# Side-chain substitutions in a nanobody directed at a UrcA family protein

A helical surface that mixes nonpolar side chains with charged ones sets a binder two chemical tasks. It must cover the nonpolar atoms closely, while leaving each charged group either a partner or access to water. The target here, a UrcA family protein from Rhizobiales bacterium UBA3134, posed this problem to a nanobody.

Target sequence, possibly a single domain of the protein: MLVMCLPSVALADREKADMCAVSLQADAKRIYEEVVPSVAASTNIKRIARRQAKLLARAGKIDSANAVASTLQARTCLRLARPGR

Starting nanobody: QVQLQESGGGLVQTGGSLRLSCKASGRTFGIIMMAWSRQAPGKQREFVASIHFVLGSIYYSGSVKGRFTVSRDNAKETVYLQMNDLKPEDSAVYYCAALRLLSPDPDGDPEFYWGRGTQVTVSS

Predicted complex (target, then binder):
């Protein structure tokens, strides 16, 4: 019963993280949105968030001067998206 | 540990109003955001509104925007949800939530707490 396991766990963990992310500033929210789909499968949220922030800054989608701070803010909410958190 | 207690639910007619309260008690130091969600029978819990204590930002879901207002007591640790122009589809158990972060370091472990919920029933 793959359907019952996947939707219930992902939605519950995602709900907490999404509620955290509602209040993030725009750059941090953009990083959160880019990373959160990968959190359940990832062993290193810090690395993925940093990578995605660099890509967004290169594309002009976030302010490179604030990228480190924005990444840290997004990571706080991303930690809530892990299963069992 | 944080305890959240919702109150103010009840039965109201379509077009009516209710004001929900959520009081946080226990280890409330470090709460940075409180929020409201709701769950109707047979549906998944959905976000309603949030208020961030540090940033001051307020957010509403599209289904309640313009009808509901979240606010915070000046004494802290209590948030309200003013619900106006209520519709039958607003009938649900309303849950309060709190996000607590003890460390200013963004790598700290956030804690998320739910209340027990309060029933809102809107009749036609």
């Amino acid at each position: 019963m793959l359907v019952m396991c996947l939707p219930s766990v992902a939605l519950a963990d995602r709900e907490k993280a999404d509620m955290c992310a509602v209040s993030l500033q725009a750059d941090a929210k953009r990083i959160y949105e880019e990373v959160v789909p990968s959190v359940a499968a990832s062993t290193n949220i810090k690395r993925i968030a940093r990578r995605q922030a660099k890509l967004l800054a290169r594309a002009g989608k976030i302010d490179s001067a604030n990228a480190v701070a924005s990444t840290l803010q997004a990571r706080t909410c991303l930690r809530l998206a892990r299963p069992g958190r | 540990q944080v305890q959240l207690q919702e109150s103010g639910g009840g039965l109201v007619q379509t077009g009516g109003s209710l004001r929900l309260s959520c009081k946080a008690s226990g280890r409330t130091f470090g709460i940075i955001m409180m929020a409201w969600s709701r769950q109707a029978p047979g549906k998944q819990r959905e976000f309603v509104a949030s208020i961030h204590f540090v940033l001051g930002s307020i957010y509403y879901s599209g289904s309640v925007k313009g009808r509901f207002t979240v606010s915070r007591d000046n004494a802290k640790e209590t948030v309200y949800l003013q619900m106006n122009d209520l519709k039958p589809e607003d009938s649900a158990v309303y849950y309060c939530a709190a996000l607590r972060l003890l460390s200013p370091d963004p790598d700290g472990d956030p804690e998320f707490y739910w209340g027990r919920g309060t029933q809102v029933t809107v009749s036609s």

All structures were predicted, and every verdict on binding was computed from them rather than measured. Residues are numbered sequentially along each chain, without an antibody numbering scheme. Each candidate was made from, and compared with, the best design so far, called the reference.

Initially, the binder's CDR2 lay against target Val22 and Ser23, while CDR3 reached from target Lys16, Met19 and Cys20 across to Leu72, Arg75, Arg79 and Leu80.

## 1. Asp109Tyr

Asp109Tyr was expected to leave the complex essentially unchanged. In CDR3, the aspartate had formed a salt bridge with target Arg79, and tyrosine instead rested against that arginine. Packing apparently compensated for the lost charge pair. The reference was retained.

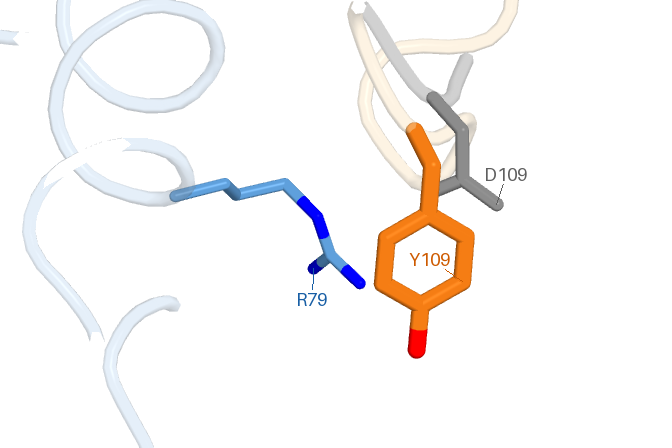
Asp109Tyr beside target Arg79, with the old side chain gray, the new one orange and target residues blue, as in all close-ups. Here and below, any dashes link polar atoms that lie close in one sampled model; the text follows the consensus of the predictions, so the two can differ.

## 2. Ser50Arg

Modelling of Ser50Arg indicated greatly impaired binding. This CDR2 serine had only grazed target Val22 and Ser23, and the variant could not be placed reliably. A long, charged side chain probably lacked room there.

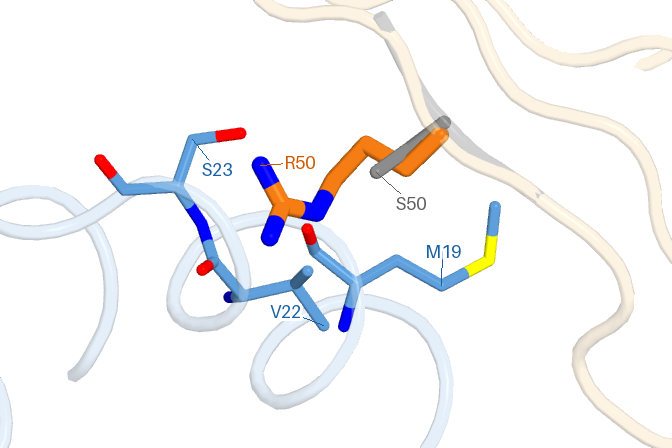
Ser50Arg, overlaid on the reference pose, with target Met19, Val22 and Ser23.

## 3. Ala97Tyr/Pro110Glu

When Ala97Tyr/Pro110Glu was introduced into CDR3, the predicted complex was much weaker, with no dependable pose. Binder Ala97 had lightly touched target Met19, and Pro110 had lain against target Arg79 and Leu80. Either crowding by tyrosine or loss of the rigid, nonpolar proline could have been responsible.

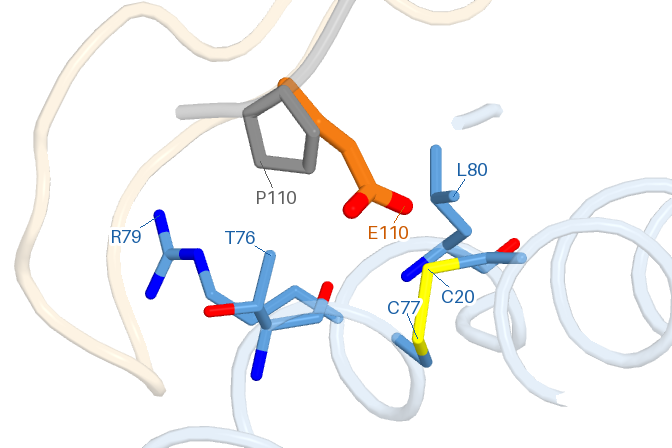
Pro110Glu, overlaid on the reference pose, with target Cys20, Thr76, Cys77, Arg79 and Leu80.

## 4. Pro106Met/Asp107Ala

Variant Pro106Met/Asp107Ala showed no real change in computed affinity. Binder residue 106 moved from target Leu72 to Gln73 and Thr76, hydrogen-bonding to the threonine through its backbone, and binder Leu101 also met Thr76. Residue 107 exchanged its salt bridge with target Arg75 for a backbone hydrogen bond to Arg79. Gains and losses seemed to balance, and the reference stood.

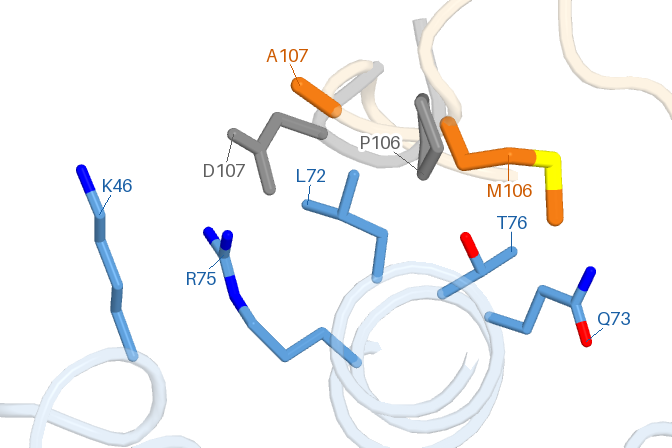
Pro106Met/Asp107Ala with target Leu72, Gln73, Arg75 and Thr76.

## 5. Leu101Phe/Asp109Asn

Relative to the reference, Leu101Phe/Asp109Asn was predicted to be a poorer binder, and its placement was uncertain. Binder Leu101 had been in marginal contact with target Thr76, and Asp109 had paired with target Arg79. Since tyrosine had been tolerated at 109, loss of the charge alone seemed an insufficient explanation; the bulkier phenylalanine may have contributed.

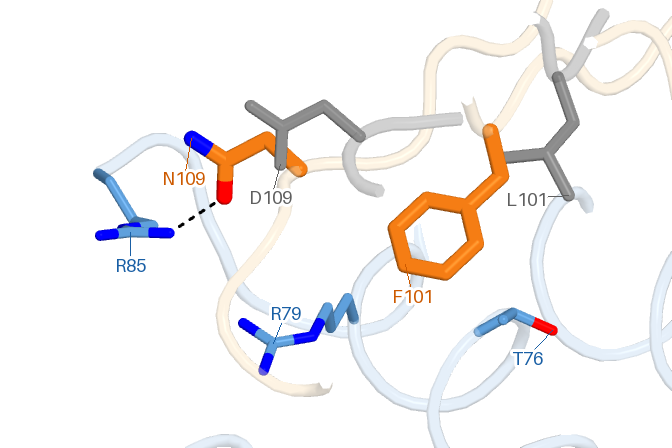
Leu101Phe/Asp109Asn with target Thr76, Arg79 and Arg85.

## 6. Ala35Val/Asp107Glu

Ala35Val/Asp107Glu was expected to leave the complex about as stable as before. In CDR1, valine skimmed target Met19 as alanine had. The longer acid at 107 bridged both target Arg75 and Arg79, the backbones of binder residues 106 and 107 bonded to Arg79, and binder Arg45 reached target Met19. These additions did not displace the reference, perhaps because water competes well for surface polar groups.

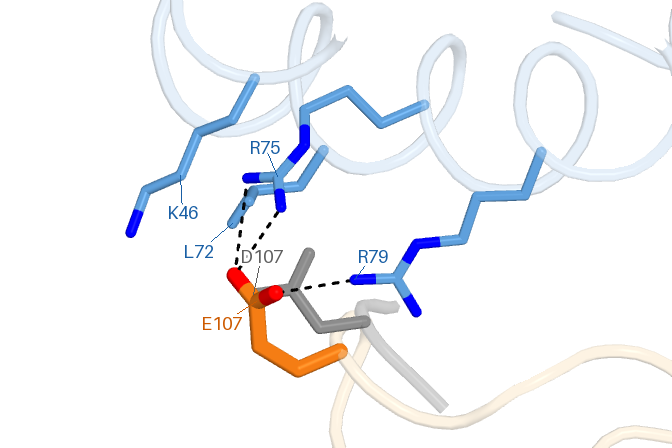
Asp107Glu with target Leu72, Arg75 and Arg79.

## 7. Ser50Arg/Ser57Ile

For Ser50Arg/Ser57Ile, the calculation gave severely impaired binding and no credible pose. Both CDR2 serines had been at the fringe of target Ser23. Ser50Arg had been similarly damaging alone, so little could be learned about the isoleucine.

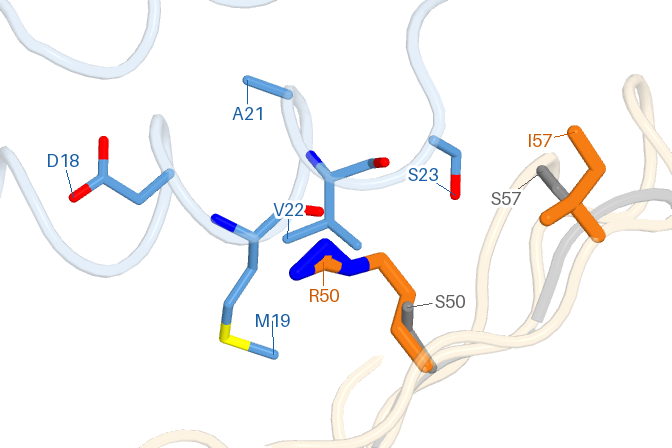
Ser50Arg/Ser57Ile, overlaid on the reference pose, with target Met19, Val22 and Ser23.

## 8. Met33Pro/Phe112Leu

With Met33Pro/Phe112Leu, the modelled complex was far weaker and its geometry unresolved. Met33 in CDR1 had brushed target Met19, Cys20 and Ser23, while Phe112 in CDR3 had covered target Lys16, Met19 and Leu80. Proline can disrupt a strand's backbone, and leucine offers less surface than phenylalanine, but this pair could not separate the effects.

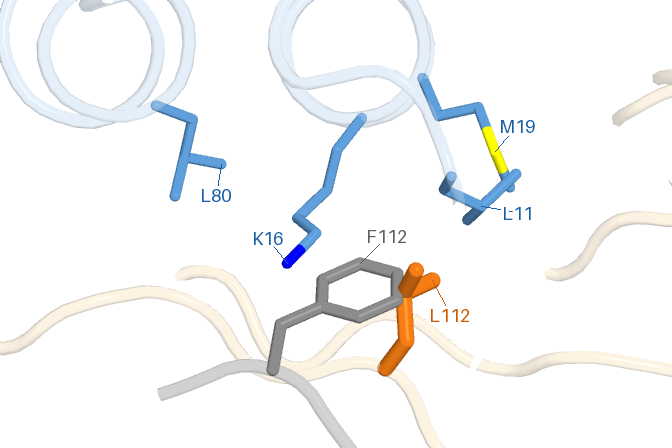
Phe112Leu with target Lys16, Met19 and Leu80.

## 9. Asp107Leu

Asp107Leu brought no appreciable change in predicted affinity. The salt bridge to target Arg75 gave way to a backbone hydrogen bond with Arg79. As with alanine, the binder appeared able to do without an acid here. The starting design remained the reference.

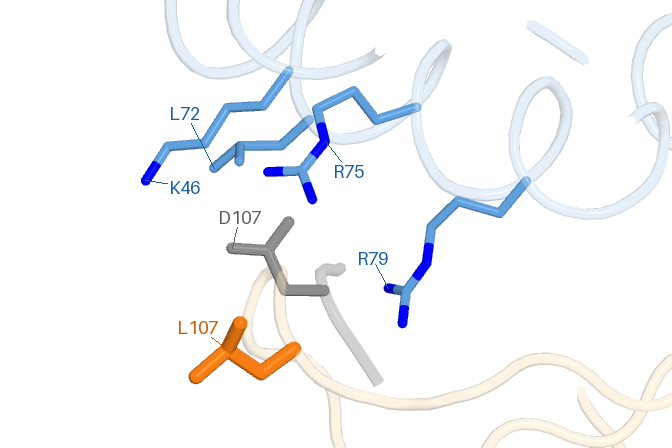
Asp107Leu with target Leu72, Arg75 and Arg79.

## 10. Leu99Val

Compared with the reference, Leu99Val was computed to be a better binder. In CDR3, leucine had contacted target Cys20, whereas valine met target Leu80; binder Ser57 also gained a hydrogen bond to the backbone of target Ser23. The shorter side chain may have let the surfaces settle together more favorably. This candidate became the reference.

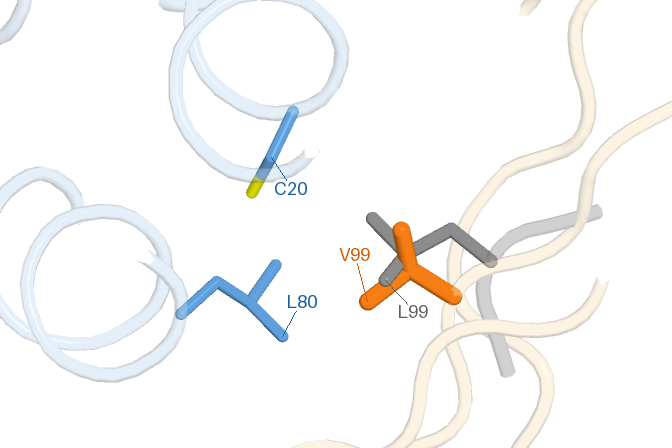
Leu99Val with target Cys20 and Leu80.

## 11. Ile51Arg/Ser57Leu

Ile51Arg/Ser57Leu was expected to strengthen the complex greatly. Neither CDR2 side chain explained this directly: residue 51 had no persistent target contact before or after, and residue 57 traded its bond to target Ser23 for a faint contact with Ala69.

The whole pose shifted, however. Binder Ala35 and Phe47 settled against target Ser23, and binder Arg45 replaced Phe47 on target Val22. Binder Arg45 lost a salt bridge with target Glu15, and Met33 left target Cys20. The benefit probably came from this reseating, and both substitutions were carried forward.

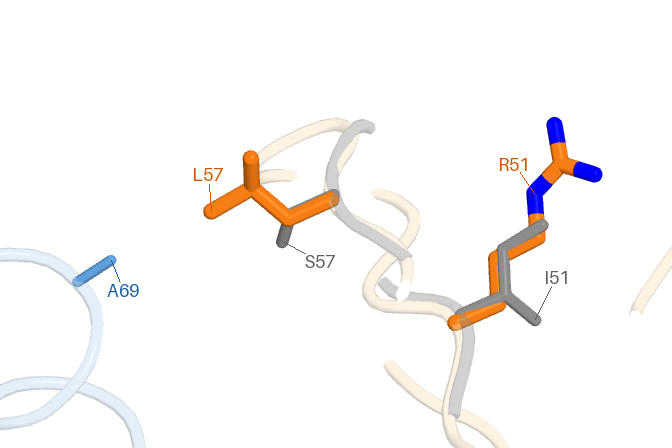
Ile51Arg/Ser57Leu with target Ala69, the old binder overlaid on the new pose.

## 12. Asp109Glu

The prediction for Asp109Glu was sharply impaired binding. The longer acid lost the salt bridge to target Arg79 and lay against Arg85 instead. Over in CDR2, binder Tyr59 lost its hydrogen bonds to target Asn66 and Gln73, along with its packing against Gln73. Conserving charge thus did not conserve geometry, and the disturbance apparently spread across the interface.

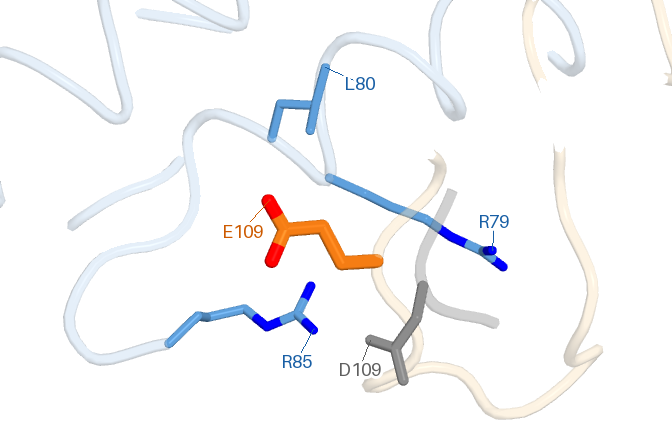
Asp109Glu with target Arg79, Leu80 and Arg85.

## 13. Asp105Gly/Asp109Glu

Once Asp105Gly/Asp109Glu was introduced, the predicted complex was much weaker. Binder residue 105 lost its slight contact with target Arg75, and residue 109 found no lasting partner in place of Arg79. Binder Leu55 and Pro106 left target Ala69 and Leu72, respectively, and a backbone bond to Arg79 passed from binder residue 107 to 106. Glycine did not rescue the glutamate.

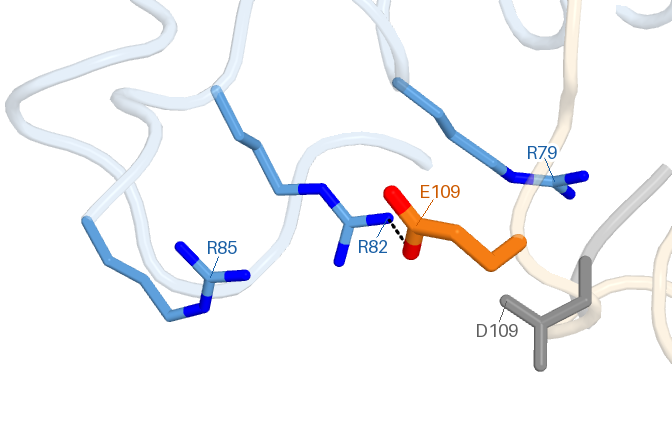
Asp109Glu with target Arg79, Arg82 and Arg85.

## 14. Tyr59Phe/Asp107Lys

Variant Tyr59Phe/Asp107Lys showed a large loss in computed affinity. Lacking the hydroxyl, binder residue 59 kept its contact with target Gln25 but lost both packing and hydrogen bonds to Asn66 and Gln73. Lysine gave up the interactions with target Arg75 and Arg79 and only grazed Arg85, while binder Pro106 left target Leu72. The missing hydroxyl, repulsion between lysine and the arginines, or both could account for the result.

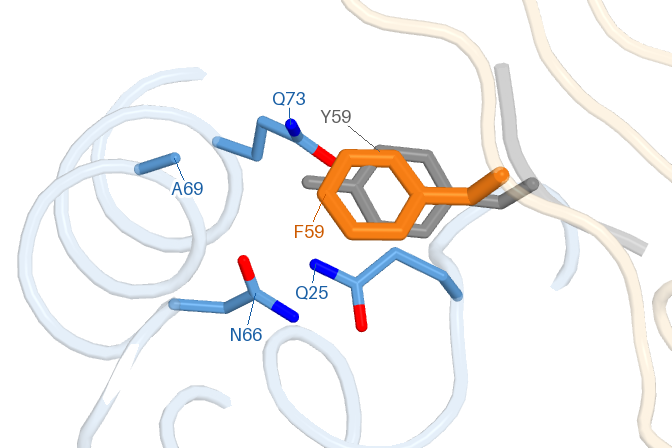
Tyr59Phe with target Gln25, Asn66, Ala69 and Gln73.

## 15. Asp109Arg/Phe112Leu

Against the reference, Asp109Arg/Phe112Leu was predicted to be a better binder. Residue 109 released target Arg79 and, as arginine, formed a salt bridge with target Asp13, lay along Leu80 and hydrogen-bonded to the backbone of Arg82. Leu112 kept phenylalanine's contacts with target Met19 and Cys20, while the contact with Ser23 passed to binder Trp114.

Binder Asp107 switched from target Arg75 to Arg82, and Pro106 left target Leu72 and took over the backbone bond to Arg79. Arginine's reach and nonpolar stem plausibly suited this surface, although neither substitution was tested alone. Both entered the reference.

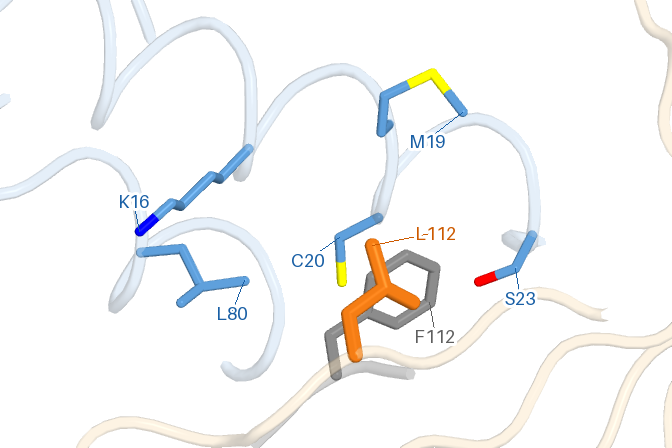
Phe112Leu with target Met19, Cys20, Ser23 and Leu80.

## 16. Met33Gln/Pro110Arg

Met33Gln/Pro110Arg was expected to weaken the complex severely, and no trustworthy pose emerged. Binder Met33 had scarcely reached target Ser23, but Pro110 had nestled against target Thr76, Arg79 and Leu80. Arginine may have been too large and too close to a like charge, though glutamine could also have contributed.

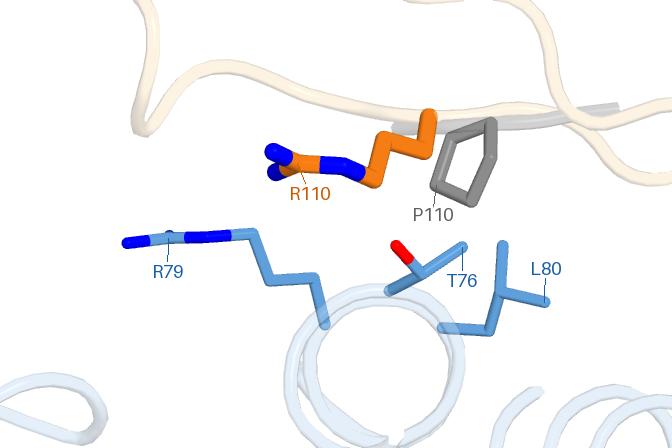
Pro110Arg with target Thr76, Arg79 and Leu80.

## 17. Ile32Val/Leu101Glu

Modelling of Ile32Val/Leu101Glu indicated essentially unaltered binding. Residue 32 in CDR1 lost a marginal contact with target Thr76, while binder residue 101 turned a glancing contact with target Arg79 into a salt bridge. The new charge pair may have done little more than repay the cost of shedding water. The reference was kept.

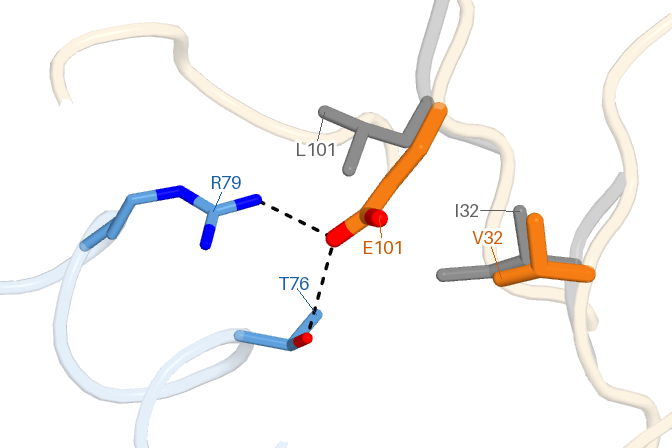
Ile32Val/Leu101Glu with target Thr76 and Arg79.

## 18. Ile32Leu/Pro110Leu

When Ile32Leu/Pro110Leu was introduced, the computed complex was weaker. Binder residue 32 again left target Thr76, and Leu110 kept target Thr76 and Arg79 but lost Leu80. Binder Arg109 lost target Asp13 and Leu80, and Asp107 lost its bridge to target Arg82. New contacts from binder Val99 to target Thr76 and from the Asp107 backbone to target Arg79 did not compensate. Proline may have been holding its neighbors in position.

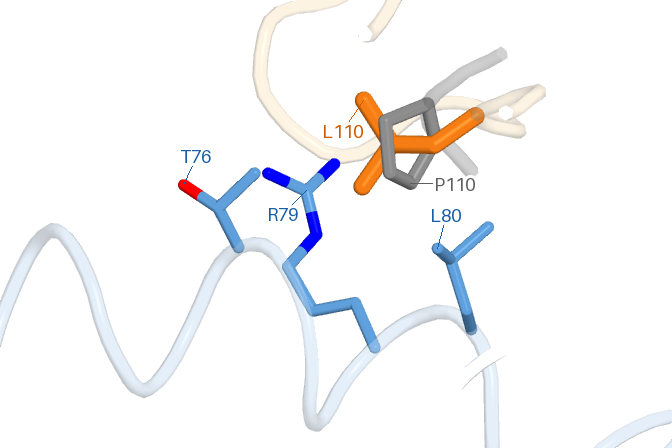
Pro110Leu with target Thr76, Arg79 and Leu80.

## 19. Pro106Gln/Leu112Trp

Variant Pro106Gln/Leu112Trp showed a steep loss in predicted affinity. Binder residue 106 kept its backbone bond to target Arg79, but tryptophan contacted target Cys20 and Ser23 instead of Met19 and Cys20. Binder Ala35 and Trp114 both lost target Ser23, although Val99 gained target Thr76 and the Pro104 backbone bonded to target Arg79. The large indole may have pushed the other residues away, but a role for glutamine could not be excluded.

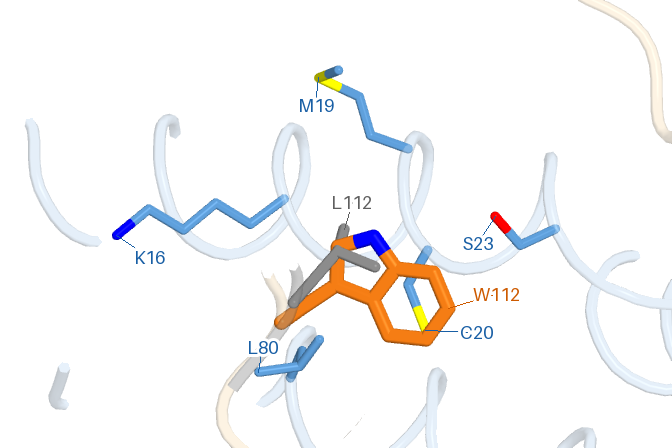
Leu112Trp with target Met19, Cys20, Ser23 and Leu80.

## The resulting design

The best design was candidate 15, carrying Ile51Arg/Ser57Leu/Leu99Val/Asp109Arg/Phe112Leu. It was predicted to bind far better than the starting nanobody, with a confidently modelled interface.

Final sequence: QVQLQESGGGLVQTGGSLRLSCKASGRTFGIIMMAWSRQAPGKQREFVASRHFVLGLIYYSGSVKGRFTVSRDNAKETVYLQMNDLKPEDSAVYYCAAVRLLSPDPDGRPELYWGRGTQVTVSS

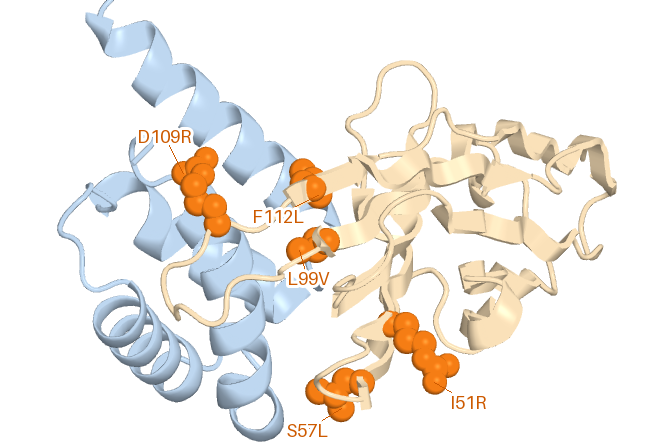
The final complex, with the target pale blue, the binder pale orange and side chains differing from the start as orange spheres.

## What the predictions favored for this target

Along target Met19 to Gln25, the predictions favored close packing by binder Ala35, Arg45, Phe47, Leu112 and Trp114, with a compact valine at 99. Around target Asn66, Ala69 and Gln73, they favored binder His52 and Leu55 for packing and a tyrosine at 59 that could also hydrogen-bond. The Arg51/Leu57 pair appeared to help indirectly, through the pose.

At target Thr76, Arg79 and Leu80, the preferred binder residue was Pro110, and every candidate replacing it fared worse, though always with a second substitution. Beside it, Arg109, adopted together with Leu112, linked target Asp13, Leu80 and Arg82. The CDR3 backbone at 106 and 108 engaged target Arg79. Binder Asp107 paired with target Arg82, although that position had accepted acidic and nonpolar residues alike in the starting design.

The predictions argued against arginine at binder position 50 and glutamate at 109. With less certainty, because the substitutions came in pairs, they disfavored replacing Met33, removing the Tyr59 hydroxyl, and placing tyrosine at 97, lysine at 107 or tryptophan at 112. Extra salt bridges to the target's arginines brought no clear predicted benefit; what the predictions appeared to favor was side chains whose size and reach let both ends of the interface stay seated.